Minibinder variants against a weevil glutathione S-transferase

A helix-borne glutamate, its charge set beside a hydrophobic leucine and valine, marks the binding site on this glutathione S-transferase from Curculionidae. All structures and changes in binding described here are computed, and none is measured.

Target sequence: MGKKLYITLGSPPVNAVLMAAKAFNIYLDLHELDFSKQENYSEWYLKINPTSTVPALDDEGFIVWDSHSILVYLQEKYGKDTDLYPKDLKEKLKILQFLNFDCGMLFRRMGDCLRPIFYDDQKNFDPKTLERAKSSYIILERILKQDKFVAGADLSIADISVFATMIAQNAFMPIDEQEFPCLKKWYSHLKSFDFYDAALEGEVALKNGLRIKLEDY

Starting minibinder, 65 residues: MTQYEDDEEFLAVFERLFRDRLYSDPAVRRRRLAAILATYFAIHPDSEVAPGGPLHERAMATIRA

Folding the sequences together gives this model.
């Protein structure tokens, strides 16, 4: 009972941490925040995480946020039997590259599609944001033509983070196998791991939220 | 992807969640699985897993166990 994770269901960074915890065989005690009542801005939560975001991990009083820092922490402290963030400097730097790429480009482009629908009552996707999100598939296809996994020959926390973002983007922009065969192969391969099970509840919650927002209200 | 392939993939993951130690309280686990199924039926009303489909009783048996 020593590890608490503050979450909201359907968040890609939360799904990344849940999948990583599963991959490392770590039990996390989940505390869901009510974003509809702005609980993430409560005085007590801001003392834990001043950025008002999820996920945030409390490991027996040691606080870690954001998802990428949490992934590294879980590997370094608890992941001795499953090496998804190796100590070799060059391998580690390739993984960090793709974590930054996910945060700075993939997640932002995907989020630009979704935020107007969920938070601004927009009733359809903006074509310009969809075009930029699709260009993320073009980039990933190029990368995955060269390597079996995003950061190289072996599975890493970069794959878990990128996969969490792709689960959300796939919900509204299915990965076309004819256009993106290497990306689709990678996506299907990642879904075959037991850690994907930890993302199912969040994936279903996101799809249902989209259904509700985009149907005849 | 065909409707059938997606439904079987979903059902395989769904059945594994029932046995997942991440949901250690059986009553909470059972409630969460029922919510997942209800949501899946709402999203995919014509699925093989929905009521009247050939996979429906397999999905319901998981919740009853």
């Amino acid at each position: 009972m020593g590890k608490k994770l503050y979450i909201t269901l359907g968040s890609p960074p939360v799904n990344a941490v849940l999948m990583a915890a599963k991959a490392f065989n770590i039990y996390l005690d989940l505390h869901e925040l009510d974003f509809s009542k702005q609980e993430n801005y409560s005085e007590w939560y801001l003392k834990i995480n001043p950025t008002s975001t999820v996920p945030a991990l409390d490991d027996e009083g040691f606080i870690v946020w954001d998802s990428h820092s949490i992934l590294v922490y879980l590997q370094e402290k608890y992941g001795k039997d499953t090496d998804l963030y190796p100590k070799d400097l060059k391998e580690k730097l390739k993984i960090l590259q793709f974590l930054n790429f996910d945060c700075g480009m993939l997640f932002r482009r995907m989020g630009d599609c979704l935020r107007p629908i969920f938070y601004d009552d927009q009733k359809n996707f903006d074509p310009k944001t969809l075009e930029r999100a699709k260009s993320s598939y073009i980039i990933l296809e190029r990368i995955l033509k060269q390597d079996k996994f995003v950061a190289g020959a072996d599975l890493s926390i970069a794959d878990i983070s990128v996969f969490a973002t792709m689960i959300a983007q796939n919900a509204f922009m299915p990965i076309d196998e004819q256009e993106f065969p290497c990306l689709k192969k990678w996506y299907s391969h990642l879904k075959s791991f037991d850690f994907y099970d930890a993302a199912l509840e969040g994936e279903v919650a996101l799809k249902n939220g989209l259904r509700i927002k985009l149907e005849d209200y | 992807m065909t409707q059938y392939e997606d439904d079987e993939e979903f059902l395989a993951v769904f059945e594994r969640l029932f046995r997942d130690r991440l949901y250690s309280d059986p009553a909470v686990r059972r409630r969460r699985l029922a919510a997942i199924l209800a949501t899946y039926f709402a999203i995919h009303p014509d699925s093989e897993v929905a009521p009247g489909g050939p996979l429906h009783e397999r999905a319901m048996a998981t919740i009853r166990a």

That glutamate is target E201, initially met by binder Y23, R32 and I36. The binder's first helix lies along target K191, Y196, D197 and L200, its second reaches V204, K207 and N208, and the connecting loop passes target K22. Each variant is built on and compared with the reference, meaning the best design so far.

Variant 1. L22R/I43A comes out behind in the prediction. In the reference, binder loop residue L22 grazes target Y27 and A198, while I43 on the second helix rests against target K207 and N208. The variant cannot be placed reliably, so its contacts are unknown. Alanine may be too small to maintain the packing, but neither swap is tested alone. The starting design remains the reference.

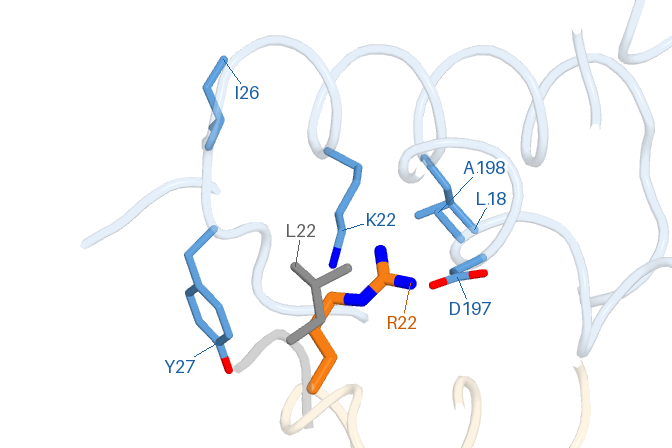
L22R, with the old side chain gray, the new one orange, and target residues including K22, Y27 and A198 blue. Only one of the repeated predictions is pictured each time, with dashes for its possible hydrogen bonds; some don't hold up in repeat predictions, and the text doesn't count them.

Variant 2. A35R is predicted to be helpful and becomes the reference. Alanine at this second-helix position has no lasting contact, whereas arginine forms salt bridges with target E32 and E201. Its length and positive charge appear well suited to an acidic patch beyond alanine's reach.

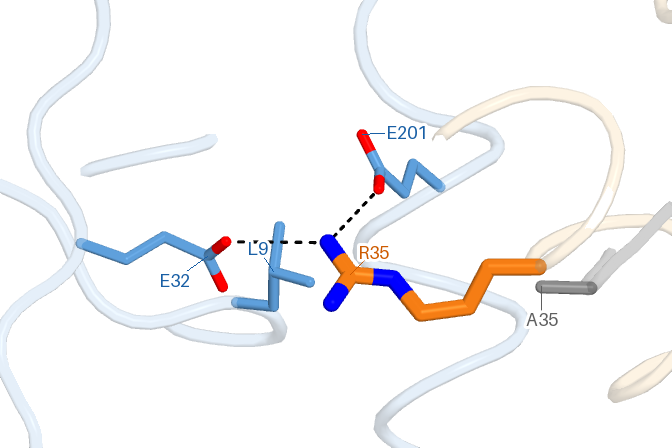
A35R beside target L9, E32 and E201.

Variant 3. E9D is predicted to be harmless, with about the same result as the reference, which is retained. Binder E9 on the first helix pairs with target K191. Aspartate keeps the charge but is one carbon shorter and holds no steady contact, suggesting that this salt bridge contributes little.

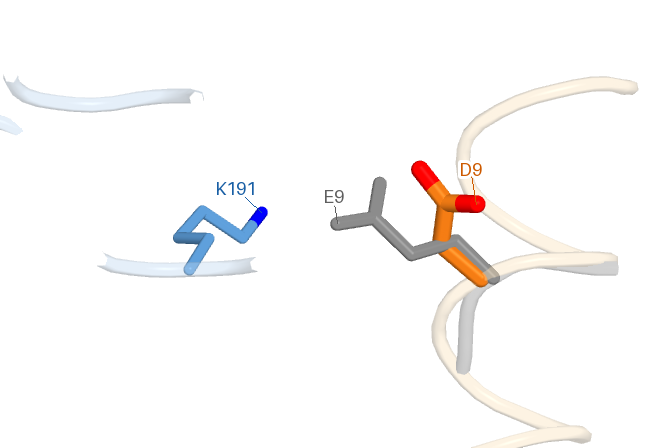
E9D beside target K191.

Variant 4. With F18G/I36L, predicted affinity rises sharply, and both swaps are carried forward. First-helix position 18 has no stable contact before or after. On the second helix, I36 lies against target E201, while leucine also reaches L200 and V204. Binder Y40 gains packing against target V204, and binder A42 loses a backbone hydrogen bond to target R211. Better coverage of the hydrophobic patch is a plausible cause, although the effects of the swaps cannot be separated.

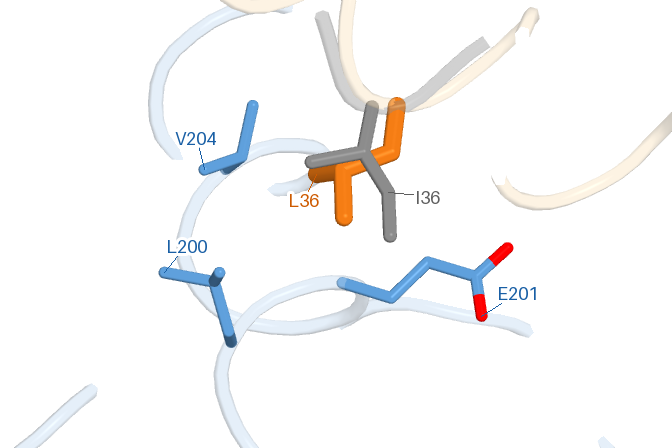
I36L with target L200, E201 and V204.

Variant 5. F10S is predicted to be very harmful and is dropped. The first-helix phenylalanine covers target L200, while the small, polar serine finds no consistent partner. The binder shifts, bringing its R16 against target Y196 and L200 and its L17 against target E201. Binder V13 leaves target D197, and the salt bridges from binder E9 to target K191 and binder R35 to target E201 break. The ring probably helps hold the whole pose in place.

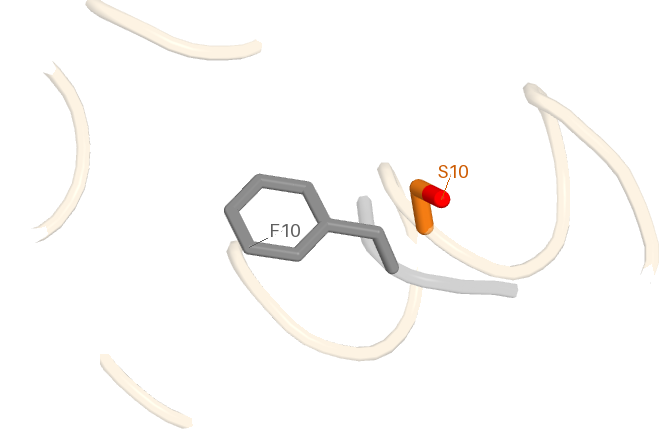
F10S, with the earlier binder overlaid on the new pose and no target residue near enough to draw.

Variant 6. L17N/Y40I comes out far behind in the prediction, leaving the reference unchanged. First-helix L17 only brushes target D197 in the reference, whereas asparagine packs against it and hydrogen-bonds to its backbone. Second-helix position 40 touches target V204 with either side chain. However, binder L36 loses target E201, and binder I43 loses target V204. Looser packing may outweigh the new hydrogen bond, with either swap possibly responsible.

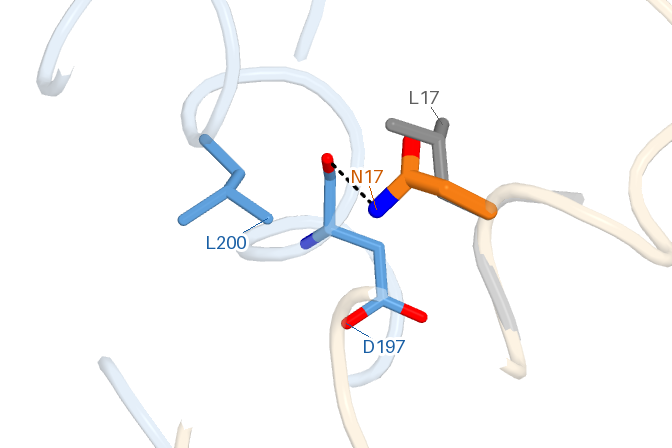
L17N near target D197 and L200.

Variant 7. Predicted affinity falls with I43H, so isoleucine stays. Binder I43 lies across target V204, K207 and N208. Histidine keeps K207 and N208 but trades V204 for R211. A polar ring seems a poorer match than an aliphatic side chain for the surface around the valine.

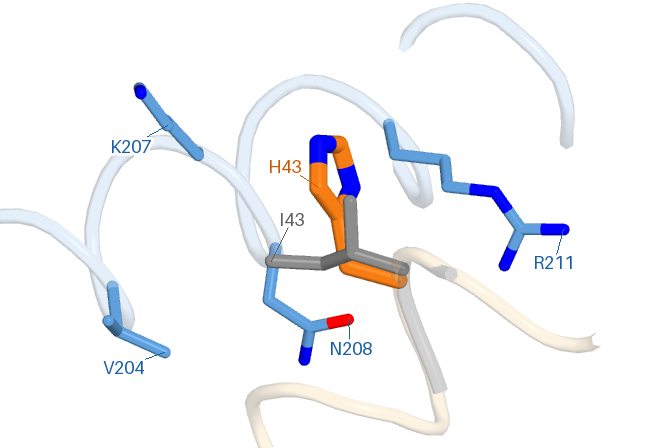
I43H among target V204, K207, N208 and R211.

Variant 8. E9Y/S24K is predicted to be harmful and is not kept. Tyrosine replaces the salt bridge to target K191 with a hydrogen bond to its backbone and packing against K191 and Y196. Binder loop position 24 rests on target Y27 as either serine or lysine. Binder A42 regains its backbone hydrogen bond to target R211, while binder Y40 comes off target V204. These mixed changes do not clearly explain the result.

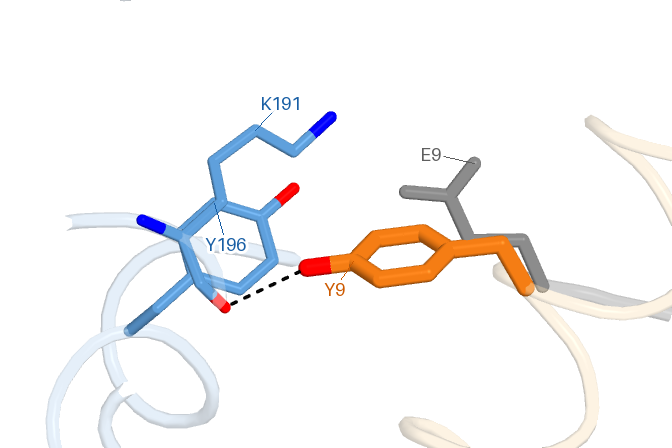
E9Y beside target K191 and Y196.

Variant 9. For S24L/I43Y, predicted affinity falls steeply, and the reference stands. Leucine preserves the loop's contact with target Y27. Tyrosine gives up isoleucine's packing against target V204, K207 and N208 and merely skims I212, and the pose moves. The ring may be too bulky for this spot, though a contribution from S24L cannot be excluded.

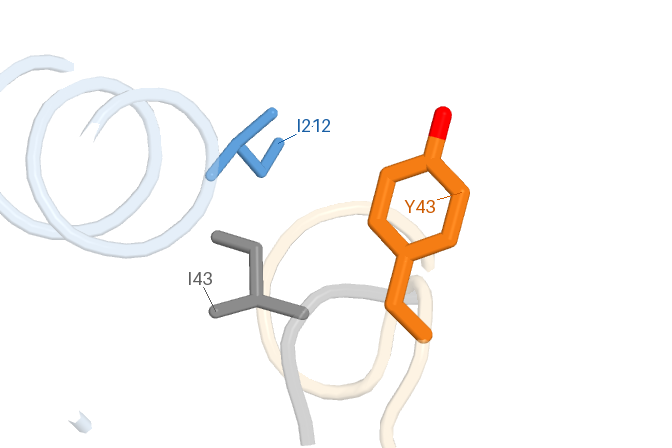
I43Y near target I212, with the earlier binder overlaid on the new pose.

Variant 10. S24A comes out ahead in the prediction and is adopted. Alanine touches target Y27 more lightly than serine does, but binder L22 now settles against target N25 and binder Y23 against target E201. The benefit may therefore be indirect, with a smaller side chain letting the neighbouring loop residues sit better.

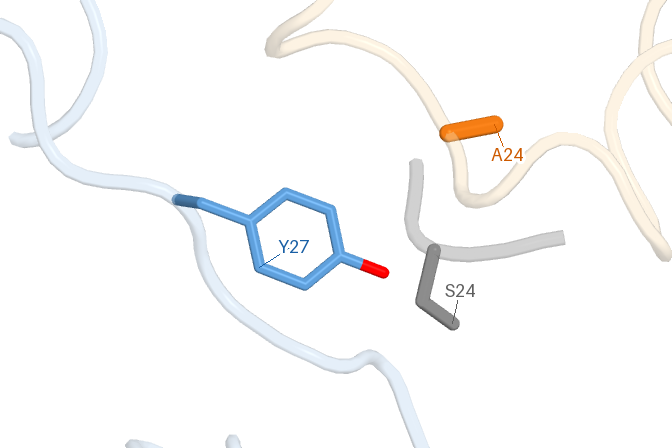
S24A beside target Y27, with the earlier binder overlaid on the new pose.

Variant 11. R16T is predicted to be strongly harmful, so arginine is retained. From the first helix, R16 both lies against target D197 and forms a salt bridge with it. Short, neutral threonine hardly reaches that aspartate, and the packing just gained by binder L22 and Y23 disappears. Binder R32 gains packing against target E201, apparently too little to compensate. Both reach and positive charge probably matter at position 16.

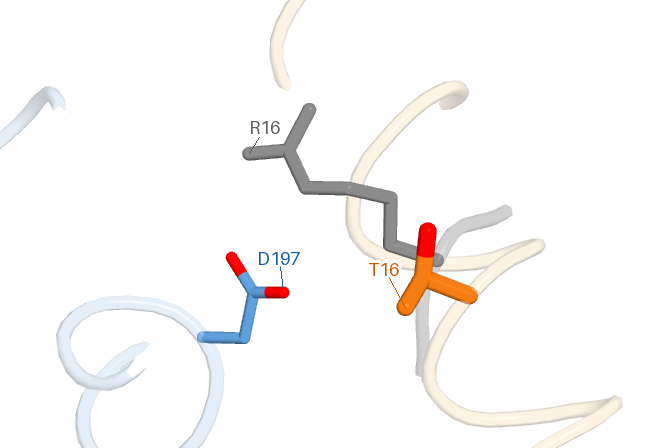
R16T beside target D197.

Variant 12. R16Q/D20L lands far behind in the prediction and is set aside. In the reference, binder R16 pairs with target D197, and binder loop residue D20 with target K22. Both replacements are uncharged, and no dependable pose emerges. Loss of charge pairing would agree with R16T, but the share due to D20L is unknown.

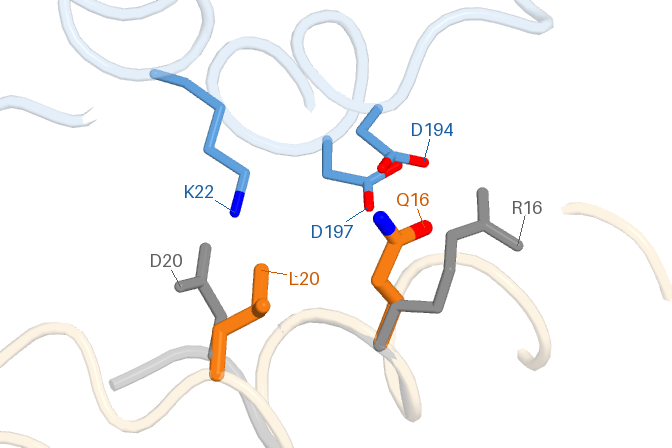
R16Q/D20L laid onto the earlier design's pose, with target K22, D194 and D197.

Variant 13. Predicted affinity falls with R35T/A42E, and neither swap is kept. Threonine loses arginine's salt bridges to target E32 and E201. Further along the second helix, A42 only grazes target N208 and R211, while glutamate forms a salt bridge with R211. Binder L22 also slips off target N25. The new charge pair seems not to repay the loss at position 35, consistent with the result for A35R alone.

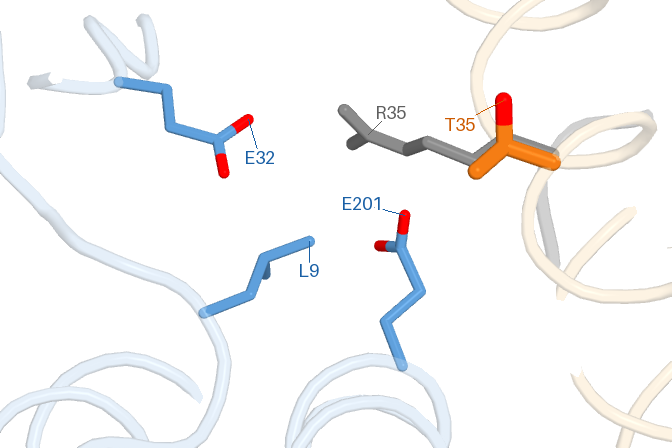
R35T beside target L9, E32 and E201.

Variant 14. D6E/F41V is predicted to be helpful, and both swaps enter the reference. First-helix D6 has no steady partner, but the longer glutamate reaches target K207 to form a salt bridge. Second-helix position 41 makes no lasting contact in either form. The bridge is the visible explanation, although no variant isolates it from F41V.

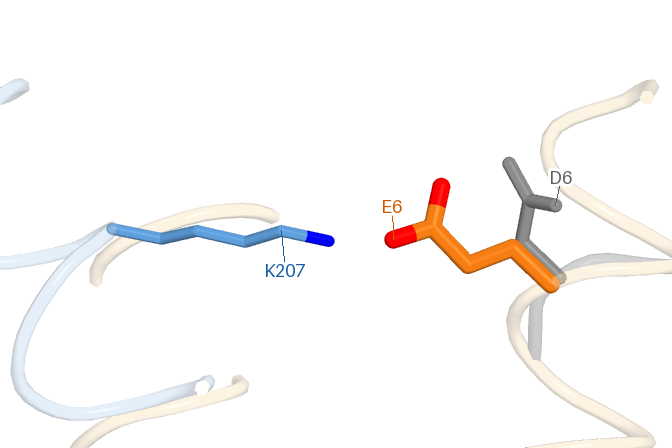
D6E beside target K207.

Variant 15. F10W/T39N brings a large fall in predicted affinity and is discarded. Tryptophan still covers target L200. On the second helix, T39 rests against target V204 and N208, whereas asparagine keeps only N208 and adds a hydrogen bond to it. Binder E6 and E9 lose their salt bridges, and binder V13 loses target Y196. The larger ring may displace the first helix, the lost valine contact may be costly, or both.

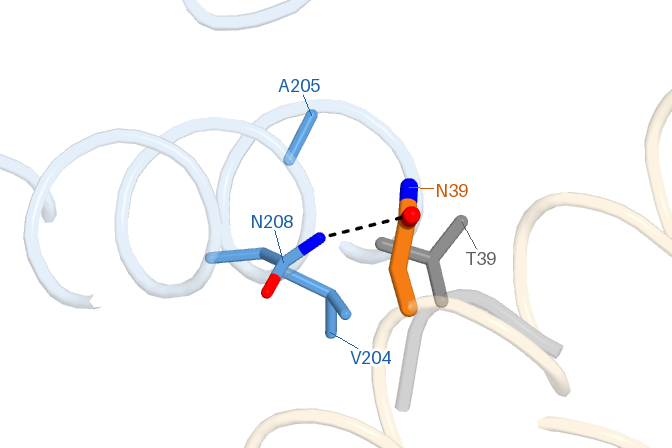
T39N with target V204, A205 and N208.

Variant 16. V13W/D20E comes out far behind in the prediction, and the reference holds. First-helix V13 fits against target Y196, D197 and L200. Tryptophan exchanges Y196 for E201 and hydrogen-bonds to the backbone of D197, while binder F10 loses target L200 and binder E6 and E9 lose their salt bridges. Binder E20 still pairs with target K22 but brings its negative charge close to target D197. Crowding and repulsion are both plausible causes.

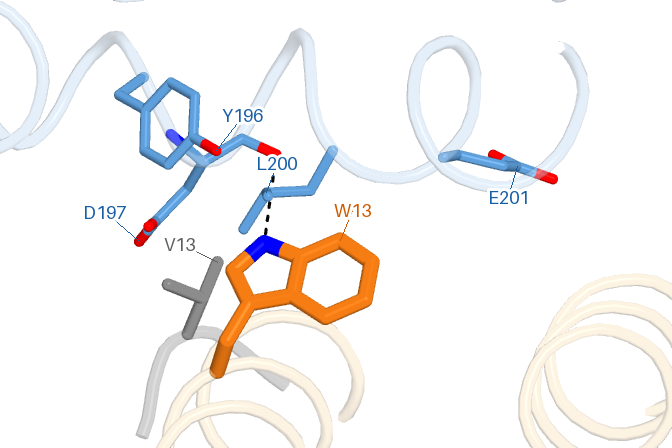
V13W among target Y196, D197, L200 and E201.

The best design overall is variant 14, which carries D6E/F18G/S24A/A35R/I36L/F41V relative to the start. It comes out far ahead of the starting design in the prediction, and its interface is modelled with confidence.

Final sequence: MTQYEEDEEFLAVFERLGRDRLYADPAVRRRRLARLLATYVAIHPDSEVAPGGPLHERAMATIRA

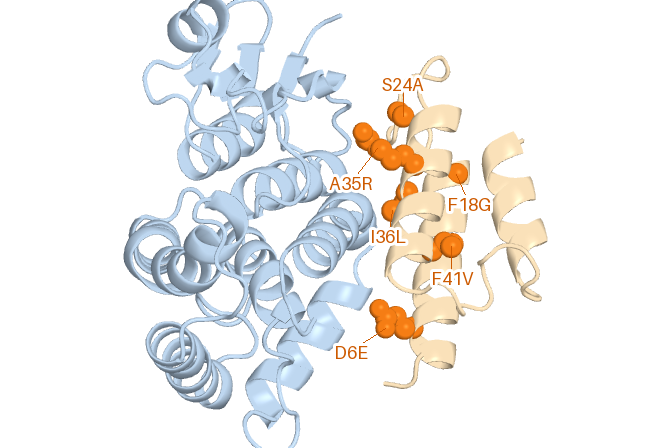
The final complex, with the target pale blue, the binder pale orange, and side chains that differ from the start as orange spheres.

The predictions favor a binder that covers target L200 and V204 with closely fitting, largely hydrophobic side chains. On the first helix these are F10, a compact V13 and L17. On the second they are L36, T39, Y40 and an aliphatic I43. Single swaps support F10 and I43, while the evidence for the others comes from paired swaps. In the loop, alanine is preferred to serine at binder position 24.

Around that core, the predictions favor complementary charges with enough reach, most clearly binder R16 for target D197 and binder R35 for target E32 and E201. Binder E6 facing target K207 and binder D20 facing target K22 have less direct support, and the bridge to target K191 appears dispensable. They disfavor a small polar residue at binder position 10, loss of the arginine at 16 or 35, and rings at 43, as well as, more tentatively, tryptophan at 10 or 13. Variants that gain a side-chain hydrogen bond while giving up established packing also fare worse in the predictions.